Mutations in a nanobody designed against small ribosomal subunit protein bS6m

The target was small ribosomal subunit protein bS6m from Malacalcyonacea.

Target sequence, possibly a single domain: MPRYELSLITRTLNNEGLADVLRRVATLVMEKGGVVRKMENLGQQELPYRMRAHNEWHTYGRYFLFDMDIGPTQLPSFEKELKLDTDLIRPRLVKERPKKKVDEVLHCWTSYKKDSS

Starting nanobody, numbered sequentially like the target: QVQLVESGGGLVQAGGSLRLSCAASGSISDFFFMGWYRQAPGKQRELVAVIFLQEVIIYADSVEGRSTISSDNAKNTVYLQLSSLKPEDTAVYYCNAYRDISSASDGEYDYWGQGTQVTVSS

Predicted complex (target, then binder):
């Protein structure tokens, strides 16, 4: 089963809301037959630019990183359900590659930054 | 089927401390997350503390700084230490656990205990 890094940016939520989001995302992975191997709270940060999600503009978000396995046939439905979640600003999946540079992983969240150079 | 049994509740004076325990009938290393919720009379059940994959801990804003969640895999038990207790902490405290669906032979993955009463007097 292929491995993925899932980076999540949640909208500003109280701690109860953050717990609910993490619970929903992990449950969704498991319902799709996947496995969550690791989860990291990377903290609240100012976004590199104002982002619009679910009819609201956001300037701050909380970043989480999931290390997970999921079948490739489940990816379209998994990503679709993540995009419907109103507490997520930007879910992003990156297929695990052999040994990535730290800079490349960190730049996955700023979708425009690397391409413009 | 997993059984969760809470203990350690009781009557305590404001400013006091309690340690709640949640003993599981199976291995807690199989749970995706475990934690504590509470419900006061006439209110909705609310988060107190949860630990995901033994790595990410989230506390409700109302108890942050005066609560600690921990686990002991050898005893299959999750603990909640509450300190600086206030009358508004009075509630029934419930243990909650989510088991990995692939480990659940009966399709059950969301488990709740019966609750333990905590009463904080002024």
């Amino acid at each position: 089963m292929p491995r993925y890094e899932l980076s999540l940016i949640t909208r500003t939520l109280n701690n109860e809301g953050l717990a609910d989001v993490l619970r929903r995302v992990a449950t969704l992975v498991m319902e799709k037959g996947g496995v969550v191997r690791k989860m990291e709270n990377l903290g609240q940060q100012e976004l590199p630019y104002r982002m619009r999600a679910h009819n609201e503009w956001h300037t701050y978000g909380r970043y989480f990183l999931f290390d997970m396995d999921i079948g490739p046939t489940q990816l379209p439905s998994f990503e679709k359900e993540l995009k419907l979640d109103t507490d997520l600003i930007r879910p992003r999946l990156v297929k695990e590659r052999p040994k990535k540079k730290v800079d490349e992983v960190l730049h996955c969240w700023t979708s425009y930054k690397k391409d413009s150079s | 089927q997993v059984q969760l049994v809470e203990s350690g509740g009781g009557l305590v004076q404001a400013g006091g401390s309690l340690r709640l325990s949640c003993a599981a009938s199976g291995s807690i290393s199989d749970f995706f997350f475990m934690g504590w919720y509470r419900q006061a009379p006439g209110k909705q059940r609310e988060l107190v503390a949860v630990i995901f994959l033994q790595e990410v801990i989230i506390y409700a804003d109302s108890v942050e700084g005066r609560s600690t969640i921990s686990s002991d895999n050898a005893k299959n038990t999750v603990y909640l230490q509450l300190s600086s207790l206030k009358p508004e902490d009075t509630a029934v405290y419930y243990c909650n656990a989510y088991r990995d669906i692939s480990s659940a032979s009966d399709g059950e993955y969301d488990y709740w205990g019966q609750g333990t009463q905590v009463t904080v007097s002024s």

Nothing was tested in the laboratory, and all structures and effects on binding are computed predictions.

Round 1 introduced I58E, which ranked far worse than the starting design. In CDR2, I58 had packed against N15, L18 and A19 on a target helix, whereas the mutant gave no reliable pose. A charged carboxylate probably suited this largely nonpolar patch poorly.

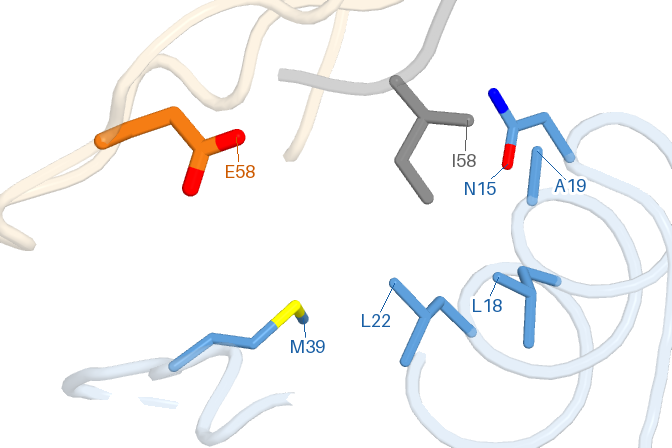
I58E overlaid on the parent's pose near target N15, L18 and A19, with the old side chain gray, the new one orange and target residues blue. Throughout, dashed lines are the polar contacts of just the one model drawn; only those that persist from model to model count as bonds in the text.

In round 2, F32T+Y109F+D110Y left predicted binding about unchanged. CDR1 residue F32 had contacted target A26, M30, V36 and M39, and the smaller threonine kept only M30. In CDR3, position 109 lost its marginal contact, and the D110 salt bridge and N96 hydrogen bond to target R23 disappeared, while binder F52 gained packing on R23. The lost contacts were either dispensable or offset, and the starting design remained the parent.

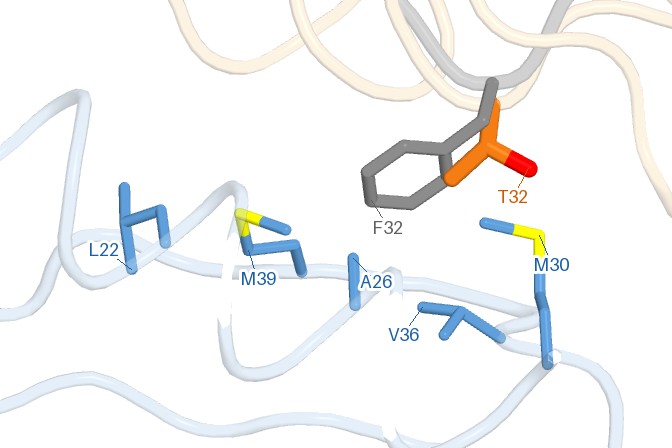
F32T with target A26, M30, V36 and M39.

I101M, in round 3, ranked about level with the parent and was not kept. Both side chains at this CDR3 position lay against target M30, so one nonpolar contact simply replaced another.

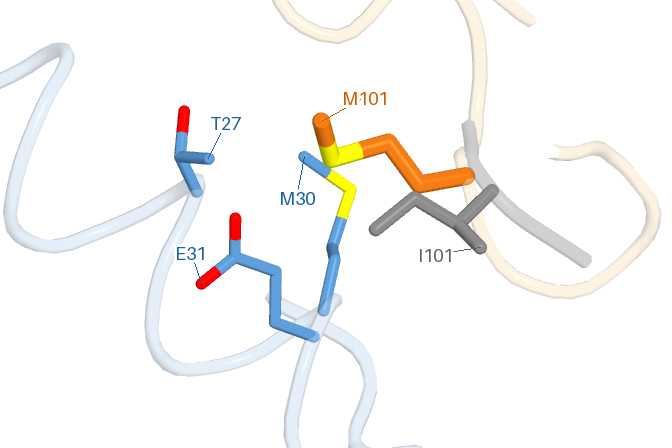
I101M with target T27, M30 and E31.

Round 4 tested I58Y, and predicted binding was greatly reduced. No dependable pose replaced the isoleucine's packing on target N15, L18 and A19. Taken with I58E, this suggested a site that needs a compact nonpolar side chain and accepts neither charge nor a bulky ring.

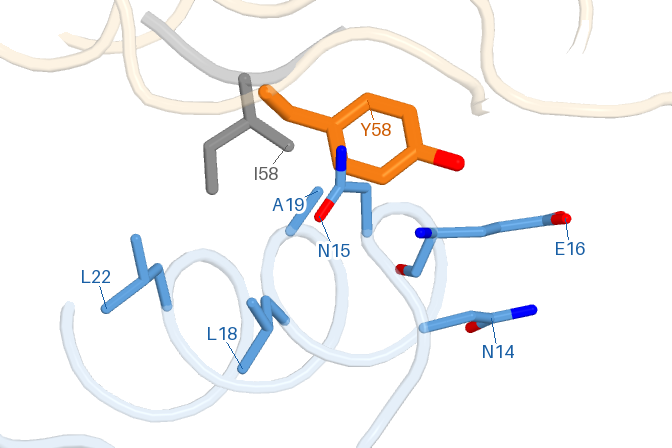
I58Y overlaid on the parent's pose near target N15, L18 and A19.

The round 5 mutation, L53F, ranked worse. In CDR2, leucine had rested on V36, K38 and M39 of a target strand, and phenylalanine also reached R37. However, binder F32 lost target M39 and binder D110 lost its salt bridge to R23, although Y109 gained target M30. The larger ring may have disturbed the surrounding fit.

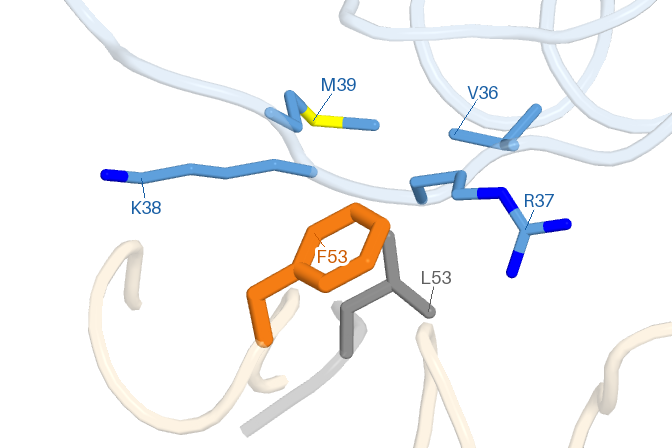
L53F with target V36, R37, K38 and M39.

With N96G in round 6, predicted binding was reduced. Removing this CDR3 side chain eliminated its hydrogen bond to target R23, and the bond from framework Y37 to R23 went too. The asparagine may have helped position the arginine, though round 2 had tolerated losing its bond, so the added flexibility of glycine could also have mattered.

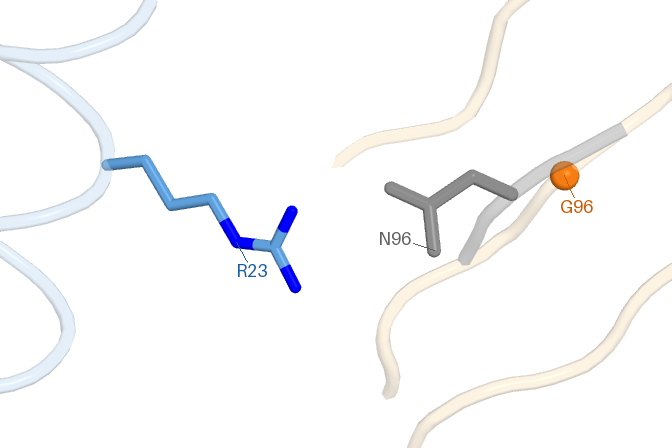
N96G with target R23.

Round 7 introduced D100N, which ranked better and became the parent. The CDR3 aspartate had only grazed target M30, whereas asparagine packed against V35 and hydrogen-bonded to the backbone of V36. An amide can donate a hydrogen bond where a carboxylate cannot, and it is easier to bury, which plausibly explained the gain.

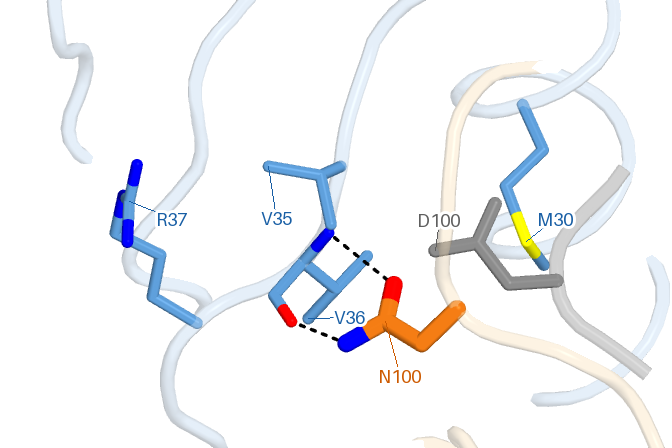
D100N with target M30, V35 and V36.

In round 8, F32V improved predicted binding and was carried forward. The phenylalanine in this parent contacted target A26, V36, M39 and F66, while valine touched M30 and V36. Binder L53, E55 and D61 gained packing on target V36, K38 and N15, respectively. The smaller side chain may have let the rest of the nanobody settle closer.

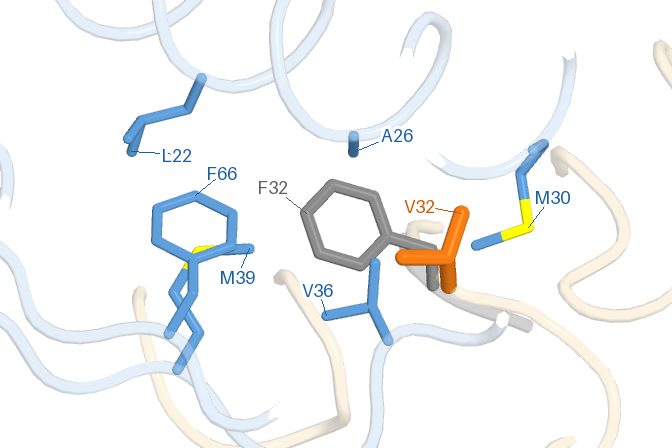
F32V with target A26, M30, V36, M39 and F66.

F33H+L53F+Y59L ranked far worse in round 9. Histidine in CDR1 kept the packing on target R23, position 59 in CDR2 kept its backbone hydrogen bond to target N15, and F53 spread from target V36 and K38 onto R37 and M39. These contacts did not explain the drop. L53F had ranked worse alone, but its share here could not be separated.

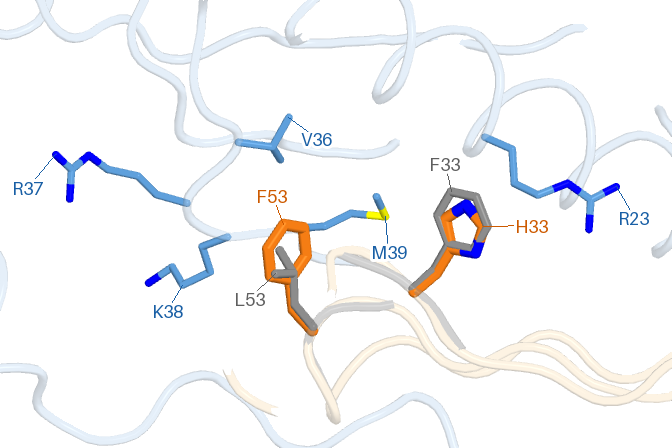
L53F and F33H with target R23, V36, R37, K38 and M39, the parent overlaid on the new pose.

Round 10 tested F52I, which ranked below the parent. The CDR2 phenylalanine had spanned L22 and R23 on the target helix and M39 on the strand. Isoleucine kept L22 and M39 but lost R23, and neighboring contacts rearranged. A flat aromatic face probably suited the arginine better than a branched chain.

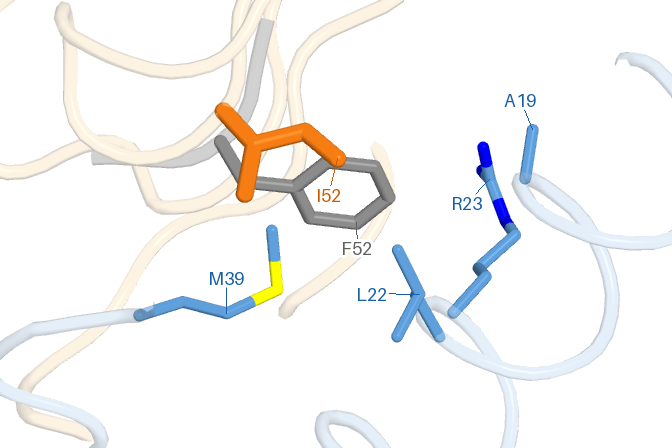
F52I with target L22, R23 and M39.

Predicted binding was reduced by S103Y in round 11. Neither serine nor tyrosine at this CDR3 position held a persistent contact with the target, so the contacts offered no explanation.

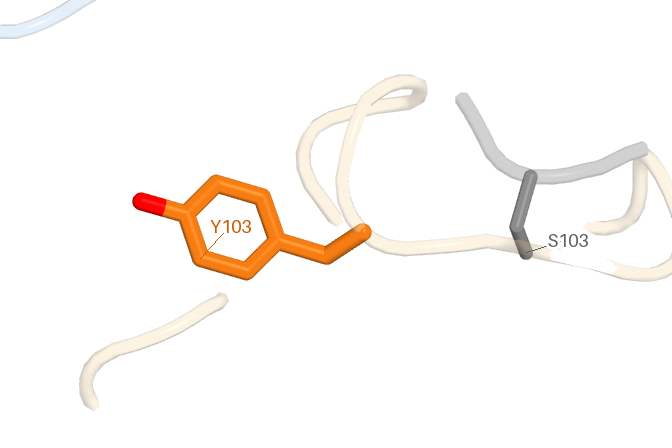
S103Y, with the parent overlaid on the new pose and no target residue close enough to draw.

In round 12, F52L ranked far worse. Like isoleucine, leucine retained target L22 and M39 and lost R23, and a restored salt bridge from binder D110 to R23 did not compensate. Nonpolar character alone appeared insufficient, although the contacts did not show why leucine fared worse than isoleucine.

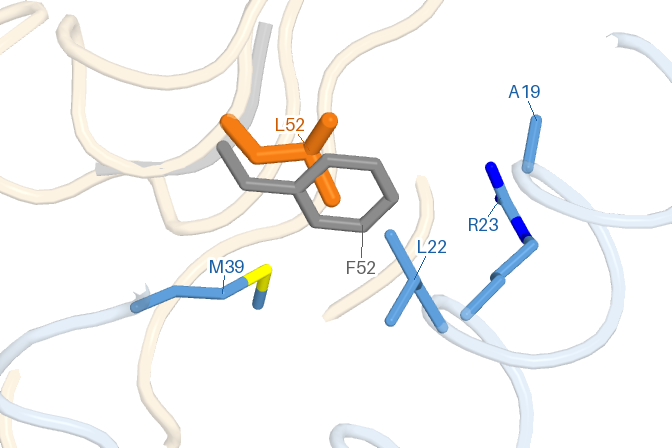
F52L with target L22, R23 and M39.

Round 13 combined F33W+V56Y+I101A, which improved predicted binding and gave a new parent. Tryptophan kept target R23 and extended to A26. In CDR2, V56 had lain along target M39, E40 and N41, whereas tyrosine packed on L22, N41 and F64 and hydrogen-bonded to N41. Position 101 stayed at the fringe of target M30, and binder E55 lost target K38. The larger aromatics may have filled the interface more fully, but no single mutation could be credited.

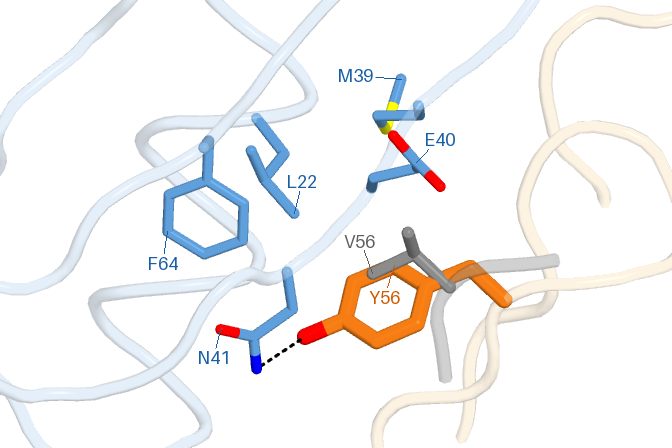
V56Y with target L22, M39, E40, N41 and F64.

W33F+Y56F+S102R, in round 14, ranked worse. F33 lost target A26, and F56 kept the tyrosine's packing but lacked the hydroxyl that bonded to target N41. In CDR3, S102 had only brushed target G33 and G34, while arginine packed on V35 and formed a salt bridge with D69. The result was consistent with useful roles for W33 and the Y56 hydroxyl, though a cost from R102 could not be excluded.

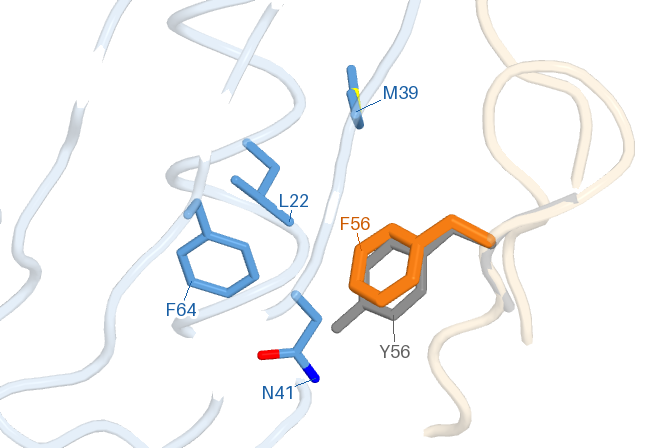
Y56F with target L22, M39, N41 and F64.

Round 15 introduced F52R, and predicted binding was sharply reduced. The ring's contacts with target L22, R23 and M39 gave way to an uncertain pose. A positive charge was probably unfavorable among nonpolar residues and next to another arginine.

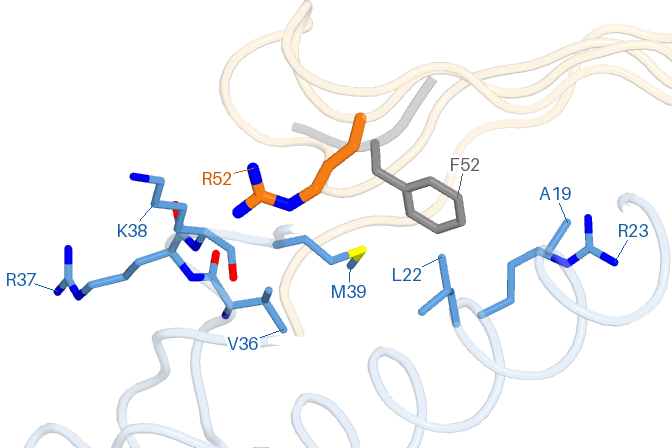
F52R overlaid on the parent's pose near target L22, R23 and M39.

F52M ranked far below the parent in round 16. Methionine held target L22 and M39 but not R23, and binder W33 and Y37 lost packing on target A26 and R23, respectively. Despite new hydrogen bonds elsewhere, a flexible chain seemed unable to replace the rigid ring.

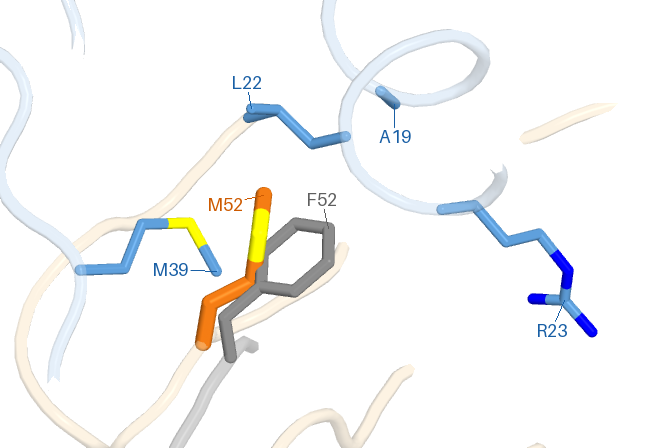
F52M with target L22, R23 and M39.

In round 17, Y59G made no clear difference to predicted binding, and the parent was retained. The hydrogen bond to target N15 came from the backbone and survived, which probably explained the tolerance. Framework E64 lost its own bond to N15 at little apparent cost.

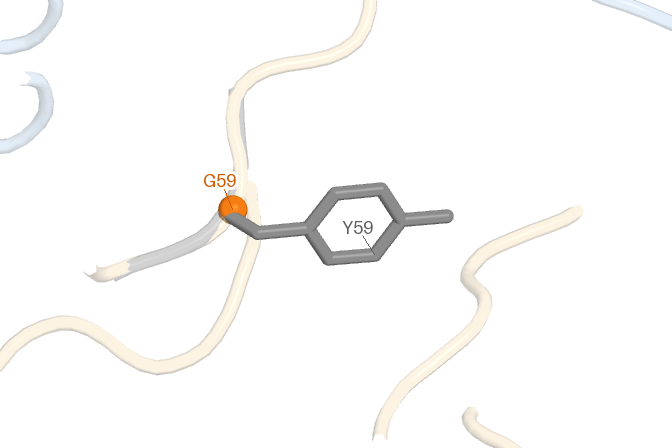
Y59G, with the parent overlaid on the new pose and no target residue close enough to draw.

Round 18 tested F52Q, which ranked far worse. Glutamine kept target M39 but lost both L22 and R23, and binder I58 lost target L18. As with the other replacements, the missing aromatic surface was the likely cause, perhaps compounded here by polarity.

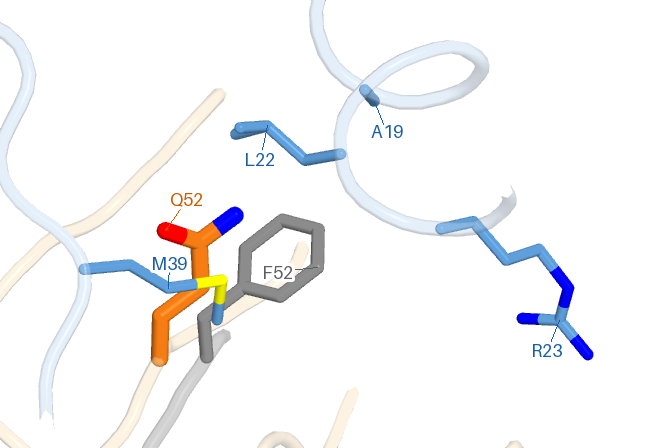
F52Q with target L22, R23 and M39.

The best design was the round 13 parent, carrying F32V+F33W+V56Y+D100N+I101A. It ranked far better than the start, and its interface was predicted with confidence.

Final sequence: QVQLVESGGGLVQAGGSLRLSCAASGSISDFVWMGWYRQAPGKQRELVAVIFLQEYIIYADSVEGRSTISSDNAKNTVYLQLSSLKPEDTAVYYCNAYRNASSASDGEYDYWGQGTQVTVSS

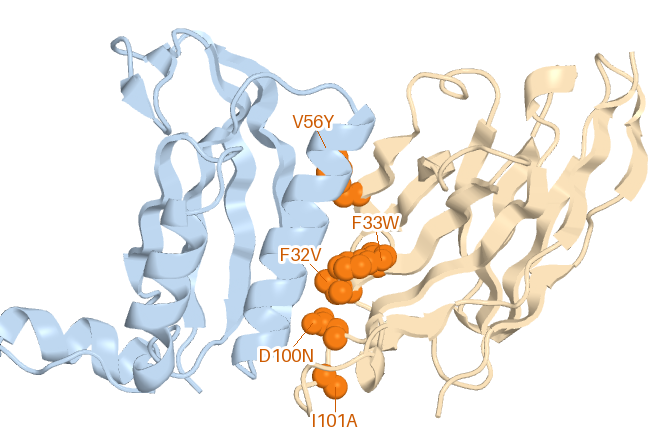
The final complex, with the target pale blue, the binder pale orange and side chains that differ from the start shown as orange spheres.

Overall, the predictions favored a binder that covered the target helix from N15 to M30 and the adjoining strand. They most clearly favored phenylalanine at binder position 52, across target L22, R23 and M39, and compact, nonpolar isoleucine at 58, against target N15, L18 and A19. Valine at 32 and a neutral amide at 100 were preferred near target V36. W33 on target R23 and A26, and Y56 on target L22, N41 and F64, were supported only in combination with other mutations. Binder positions 59 and 101 were tolerant. The predictions argued against nonaromatic residues at 52, charge or bulk at 58, phenylalanine at 53, glycine at 96 and tyrosine at 103.